# Fitting a nanobody to an acidic, helical surface

A protein surface crowded with carboxylates poses an awkward problem. Its charged groups are comfortable in water, so a binder has to compensate for any it covers while also fitting the nonpolar side chains between them. The target here, a DUF4259 domain-containing protein from Gammaproteobacteria, presented such a site, with acidic, basic and hydrophobic residues spread over helices and adjoining loops.

Target sequence: MGAWGIKTFENDDASDWVCELEDASGTSVIENAFEFEDDYIESPEGSEALAAAEVLLALKGKARDNLPEEVTNWVKSNKELDVTKLIPKAIDSVKKILSEDSELNELWEESDDFDSWFKDVAELVMALENS

Starting nanobody: EVQLQESGGGLVQAGGSLRLSCAASGRTRSLYARGWFRQAPGKEREFVAEIDLLFDITYYADSVKGRFTISRDNAKNTVYLQMNSLKPEDTAVYYCAAGILALQPYDYWGQGTQVTVSS

Predicted complex (target, then binder):
Amino acid sequence: MGAWGIKTFENDDASDWVCELEDASGTSVIENAFEFEDDYIESPEGSEALAAAEVLLALKGKARDNLPEEVTNWVKSNKELDVTKLIPKAIDSVKKILSEDSELNELWEESDDFDSWFKDVAELVMALENS
Amino acid sequence: EVQLQESGGGLVQAGGSLRLSCAASGRTRSLYARGWFRQAPGKEREFVAEIDLLFDITYYADSVKGRFTISRDNAKNTVYLQMNSLKPEDTAVYYCAAGILALQPYDYWGQGTQVTVSS
């Protein structure tokens, strides 16, 4: 199963990444999600970066709706982490996912759900900028 | 390849009106920010107006609020700048621009169209 919705955690790649988060302490799993191998972001990397950005918002007390229980629990156990320095990189990463240098953008552009997906991710950028 | 083509510029008397058009072509589906800038001789390019096509929000420079209106026609992939109550200081080359997100740097620019407001 690839994706079943347009929201950040409604796909297999995000779900797999959450398993990595559950086993982690500190911020390294989050930081690594914003490290892309190439200028072009492949869809698994994009999905992980979106998930990591949602976790950053949650750590800042600004979580969006419908986080997986596993993410909510991890955030509660790690609420003391100061992730302010990661916010700019998250913003840059999410903006790149919205660009032509992104497989997620390319795949969603083929669907009737493109505007809904794009809007949801754009709202994530705005939430990060206001955190 | 994205192309932006301005039209509608010209010479008009102070107090008059003009409507500028910016037709976009090419792969523009991800370009949700559309805007107008202007540059008078010897001055830096300045922001005039922007429309956020994703959220239907408009933004205006203070110098044009109440006189200029940005709007769009999605079927023609065209944005407009309706300029009313024109003043000599509105004289400039007007540029259309497009980008991914509103309130961010623009990736694509048109060639510009001259607007001249005579007293």

Every structure and binding effect described here was computed, and however plausible, none was measured. Residues are numbered sequentially along each chain, without an antibody numbering scheme.

In the starting model, the nanobody's CDR1 loop faced the target's acidic stretch around E100 and E109. CDR2 lay against target residues from F118 to M126, and CDR3 reached the target's K95, L98 and S99. Each round applied script-chosen replacements to the baseline, the best design up to that point.

## Round 1: Q104D

Q104D, in CDR3, raised predicted affinity and entered the baseline. The glutamine had hydrogen-bonded to the target's K95 and E129. Aspartate formed a salt bridge with K95, although it also put a negative charge near E129. The attraction apparently outweighed the repulsion.

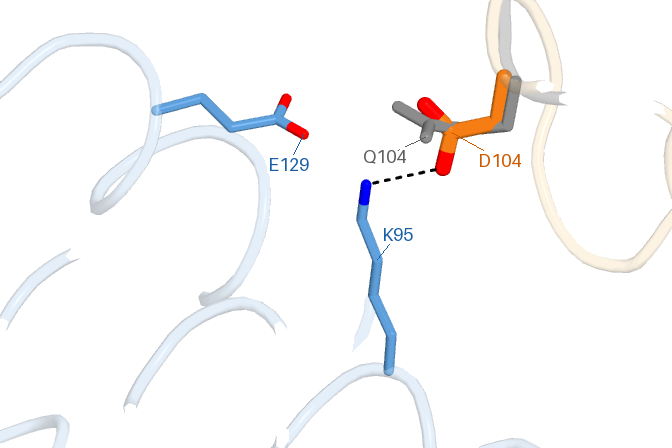
Q104D beside target K95 and E129, with the old side chain gray, the new one orange and target residues blue. In every panel, a dashed line is a polar contact in that particular model; the text goes by what most predictions agree on, which may be fewer bonds.

## Round 2: S30N/L54W/D104Q

With S30N/L54W/D104Q, the nanobody was far less likely to bind, by the model, and the baseline stood. S30 in CDR1 had rested against target F114 and F118, L54 in CDR2 against target F118 and K119, and D104 had paired with target K95. The variant could not be placed reliably, so its contacts were unknown. Reversing the earlier gain probably hurt, and the larger side chains may have added crowding.

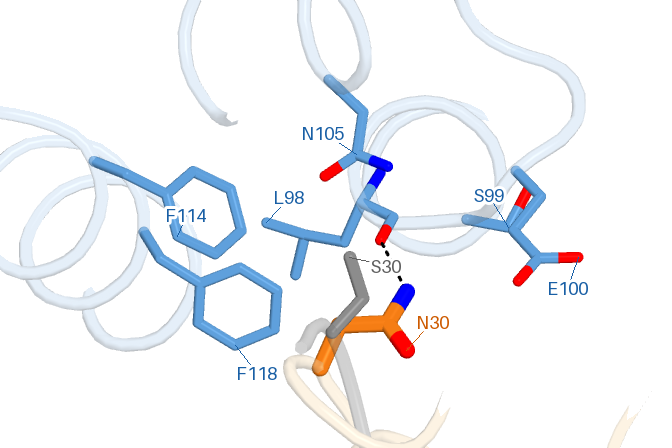
S30N with target L98, S99, E100, N105, F114 and F118.

## Round 3: L31Y/I57T/L103G

Predicted binding was stronger after L31Y/I57T/L103G, and all three replacements were carried forward. In CDR1, L31 had lacked a lasting partner, whereas tyrosine lay against target E100 and hydrogen-bonded to it. Binder positions 57 in CDR2 and 103 in CDR3 made no persistent target contact before or after. The tyrosine offered the most visible explanation, but this round could not separate the three.

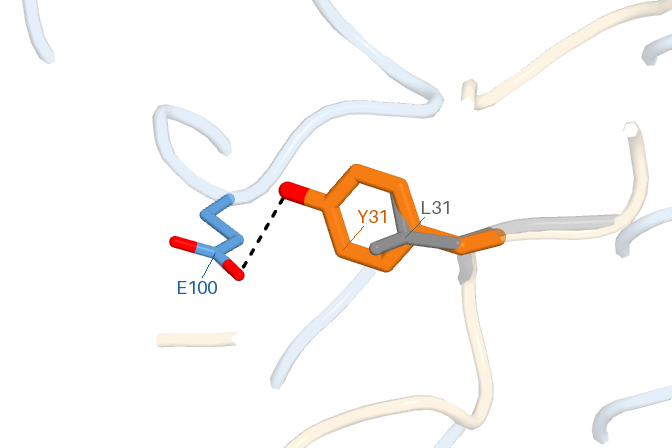
L31Y next to target E100.

## Round 4: Y32E

Y32E, in CDR1, lowered predicted affinity and was dropped. The tyrosine had touched target F114 and F118 and hydrogen-bonded to D115, while glutamate kept only the F118 contact. Packing against target E109 also passed from binder R29 to R27. A likely cost was the new carboxylate, poorly suited to a spot beside an aromatic ring and the acidic D115.

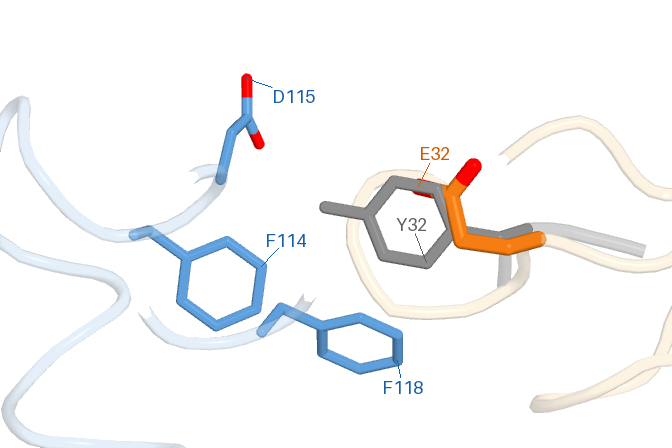
Y32E with target F114, D115 and F118.

## Round 5: R29D/I100Q/L101I

The combination R29D/I100Q/L101I made predicted binding much weaker, leaving the baseline unchanged. R29 in CDR1 had hydrogen-bonded to the target backbone at E109 and S111. In CDR3, I100 had covered target S99 and F118, and L101 had met target L98. No dependable arrangement emerged for the variant. Reversing a charge beside an acidic surface and making a nonpolar contact polar were both plausible causes.

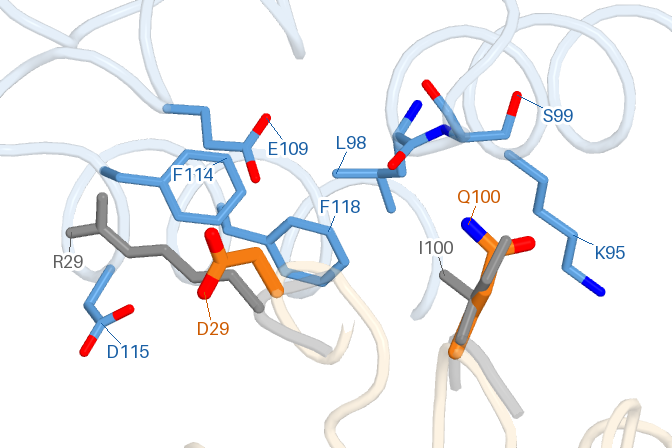
R29D and I100Q among target residues including L98, S99, E109, F114 and F118.

## Round 6: Y31L/F55W/D104S

Predicted affinity fell sharply with Y31L/F55W/D104S, which was discarded. Leucine at binder position 31 gave up the contact with target E100, and serine at 104 reduced the salt bridge with target K95 to a hydrogen bond. In CDR2, tryptophan retained phenylalanine's contacts with target K119, E123 and M126 but lost A122. Each replacement surrendered something, so none could take the blame alone.

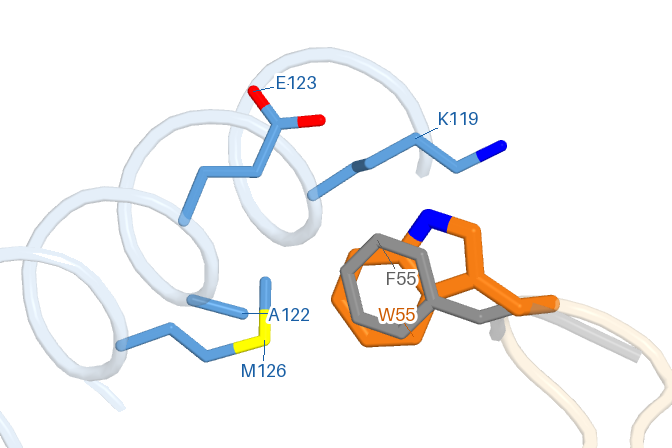
F55W with target K119, A122, E123 and M126.

## Round 7: S30T

S30T made the nanobody more likely to bind, by the model, and was kept. Threonine preserved serine's hydrogen bond to target N105, and nearby binder R27 gained packing against target E109. The added methyl group may have steadied CDR1 while leaving the hydroxyl available.

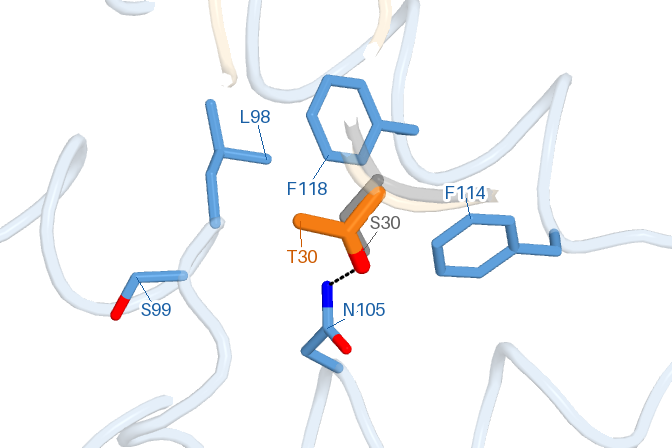
S30T amid target L98, S99, N105, F114 and F118.

## Round 8: I100F

I100F gave much weaker predicted binding and was rejected. The ring kept isoleucine's contacts with target S99 and F118 and added L98. However, binder R27 and T30 both lost their hydrogen bonds to target N105, and R27 no longer packed against target E109. Extra bulk in CDR3 seemed to have disturbed CDR1.

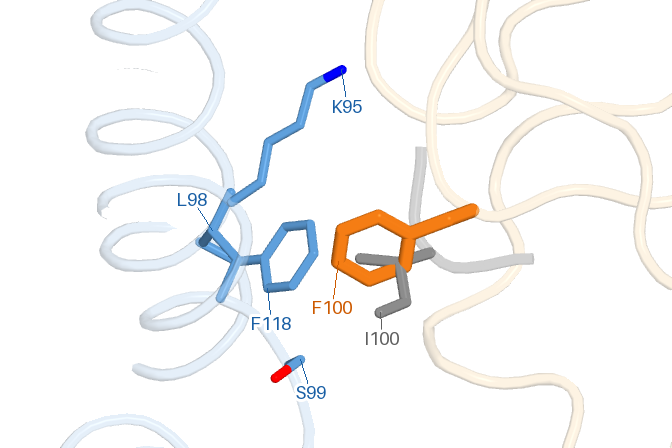
I100F with target K95, L98, S99 and F118.

## Round 9: I100Q

At the same position, I100Q left predicted affinity far lower, so isoleucine stayed. Glutamine touched target L98, S99 and F118 and hydrogen-bonded to the backbone of K95 and S99. Binder T30 picked up new contacts, but Y31 lost its hydrogen bond to target E100. Both replacements of I100 thus added local contacts while altering CDR1's, suggesting that the compact, branched isoleucine better let the two loops fit together.

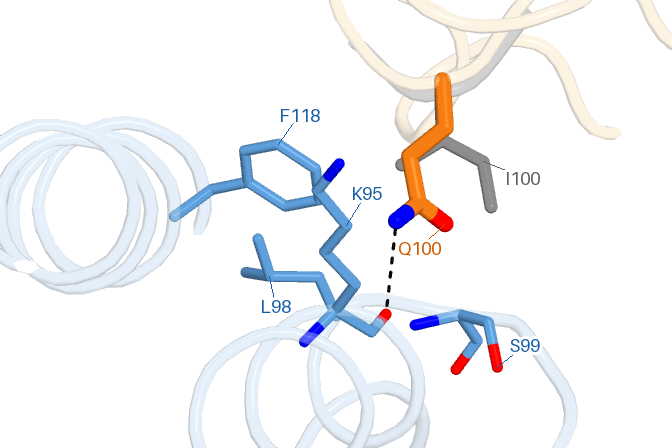
I100Q with target K95, L98, S99 and F118.

## Round 10: T30S/Y32H/D104N

The model rated T30S/Y32H/D104N less likely to bind, and the baseline held. Serine still hydrogen-bonded to target N105, while histidine kept target F118 but lost F114 and D115. Asparagine offered target K95 a neutral hydrogen bond in place of the salt bridge, and binder I100 slipped off target S99. Losing the methyl and the charge favored in earlier rounds could have accounted for the decline, leaving histidine's role unresolved.

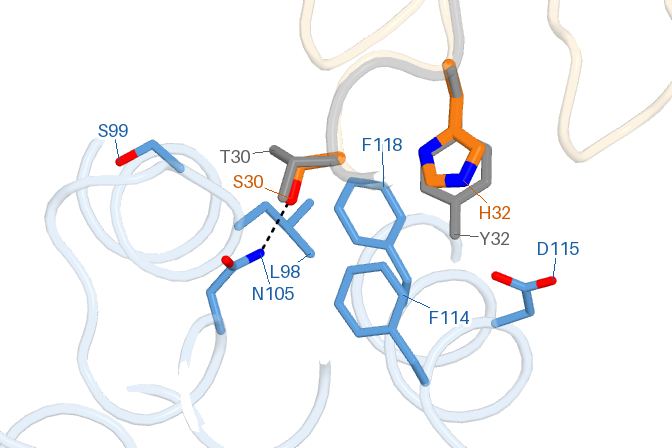
T30S and Y32H with target residues including N105, F114, D115 and F118.

## Round 11: Y31F

Y31F weakened predicted binding and was not retained. Phenylalanine still lay against target E100 but had no hydroxyl to donate a hydrogen bond. Binder Y108 gained a bond to that glutamate, while R27 stopped packing against it. Because only the hydroxyl had been removed, this round pointed to its value beyond the ring alone.

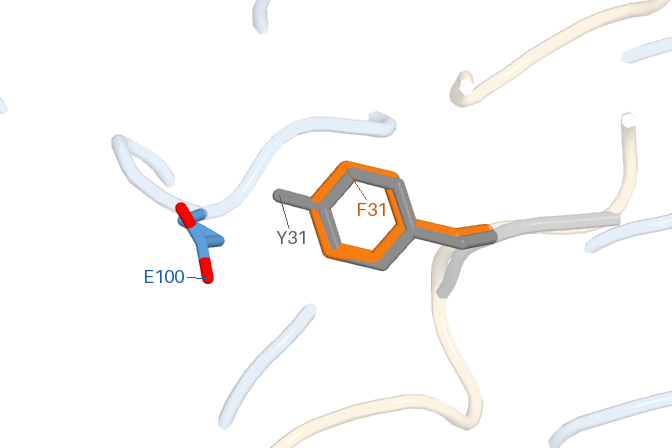
Y31F beside target E100.

## Round 12: L54F

Predicted affinity was much lower with L54F, and leucine remained. The ring added target D115 to the existing contacts with F118 and K119. Over in CDR1, R27 lost its packing against target E109, R29 its bond to that residue's backbone, and Y31 its bond to target E100. As at binder position 100, a larger side chain appeared to unsettle contacts elsewhere.

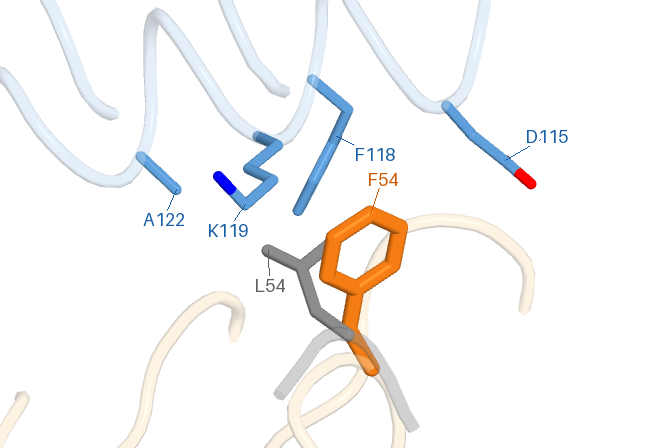
L54F with target D115, F118, K119 and A122.

## Round 13: Y32G

Y32G strengthened predicted binding and joined the baseline. Glycine gave up the tyrosine's contacts with target F114, D115 and F118 and found no stable partner of its own. Binder T30 gained packing against target S99, as did L101 against target V125, while R29 lost packing against target E109 and L54 against target K119.

These exchanges did not clearly explain the gain. Glycine's small size or backbone freedom may have helped the loops settle. The result also suggested that Y32E had suffered more from adding glutamate than from removing tyrosine.

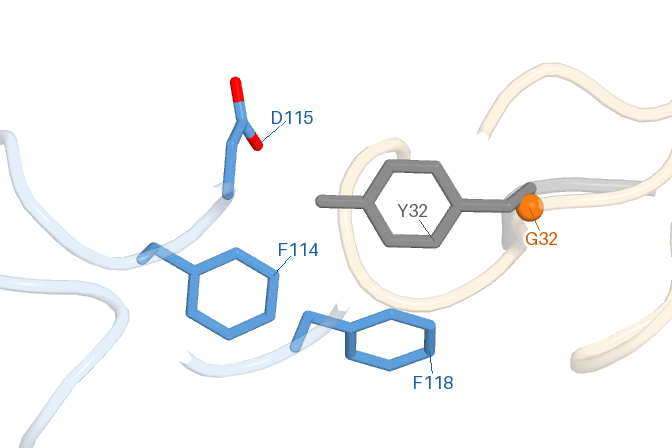
Y32G with target F114, D115 and F118.

## Round 14: L101Y

By the model, L101Y made binding far less likely, and it was set aside. Leucine had nestled against target K95, L98 and V125. Tyrosine exchanged L98 for M126 and hydrogen-bonded to target E129, and CDR2 gained some packing. Meanwhile, target E100 lost its salt bridge with binder R27 and its hydrogen bond with Y31, and R29 released the backbone of target S111. Accommodating the ring probably came at CDR1's expense.

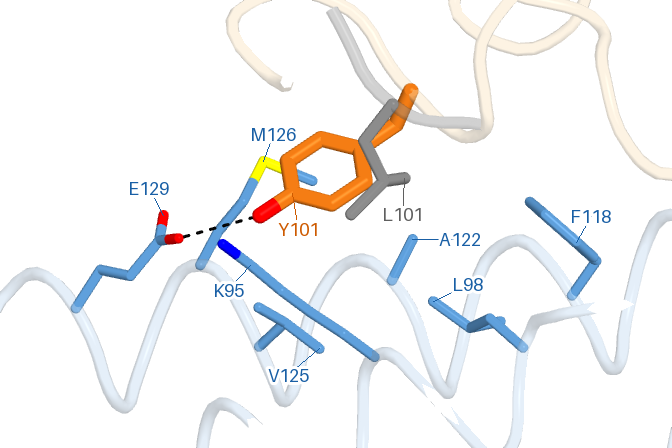
L101Y among target residues including K95, L98, V125, M126 and E129.

## Round 15: R29Y/T30I/L101T

R29Y/T30I/L101T produced far lower predicted affinity and was not adopted. In the baseline, R29 had formed salt bridges with target E109 and D115 alongside its backbone bonds, T30 had bonded to target N105, and L101 had touched target K95, L98 and V125. The model found no trustworthy placement for the variant. It had lost a positive charge, the hydroxyl at position 30 and some hydrophobic reach at 101, any of which might have mattered.

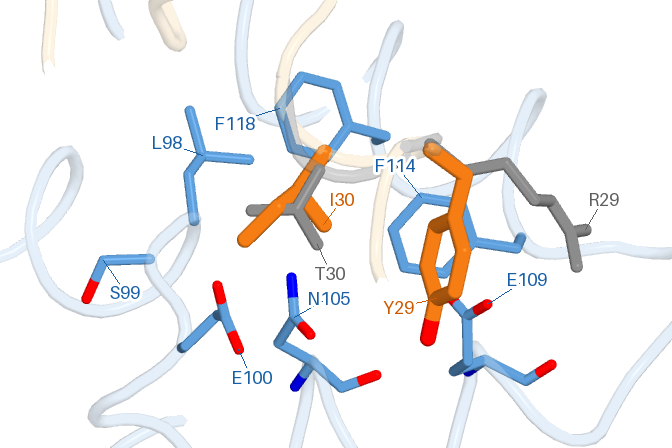
R29Y and T30I laid onto the earlier design's pose, near target residues including S99, N105, E109 and F114.

## The resulting design

The best design came from round 13 and carried S30T/L31Y/Y32G/I57T/L103G/Q104D. Its predicted binding was far stronger than the starting nanobody's, with a well-defined modelled interface.

Final sequence: EVQLQESGGGLVQAGGSLRLSCAASGRTRTYGARGWFRQAPGKEREFVAEIDLLFDTTYYADSVKGRFTISRDNAKNTVYLQMNSLKPEDTAVYYCAAGILAGDPYDYWGQGTQVTVSS

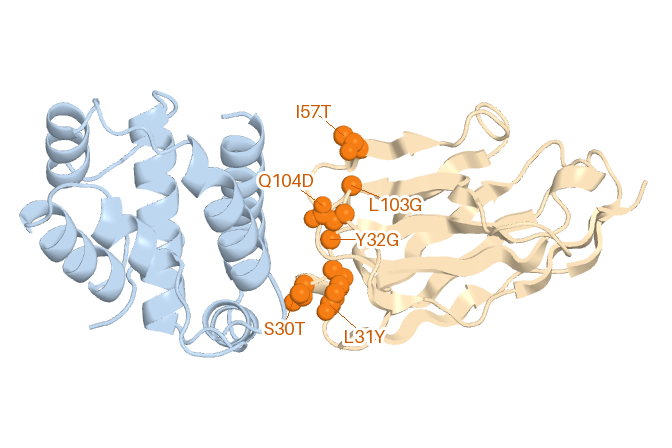
The whole final complex, with the target pale blue, the binder pale orange and side chains that differ from the start as orange spheres.

## What this target wants from a binder

The predictions favored a CDR1 that met the acidic surface with positive charges and hydrogen-bond donors. Binder R27 paired with target E100 and E109, and R29 with target E109 and D115, although neither arginine was tested alone. Threonine was preferred at binder position 30, facing target N105, and tyrosine at 31, facing target E100. Glycine did best at 32. In CDR3, aspartate at 104 complemented target K95.

Binder L54, F55, I100 and L101 supplied hydrophobic packing around target L98, F118, V125 and M126. The predictions favored medium-sized aliphatic side chains at 54, 100 and 101, while the separate effects of positions 55, 57 and 103 remained unknown.

The changes to avoid, by the model, were aromatic rings at binder positions 54, 100 or 101, glutamine at 100, glutamate at 32 and loss of the hydroxyl at 31. Extra contacts from a larger side chain in CDR2 or CDR3 were repeatedly a poor trade when CDR1 lost hydrogen bonds in return.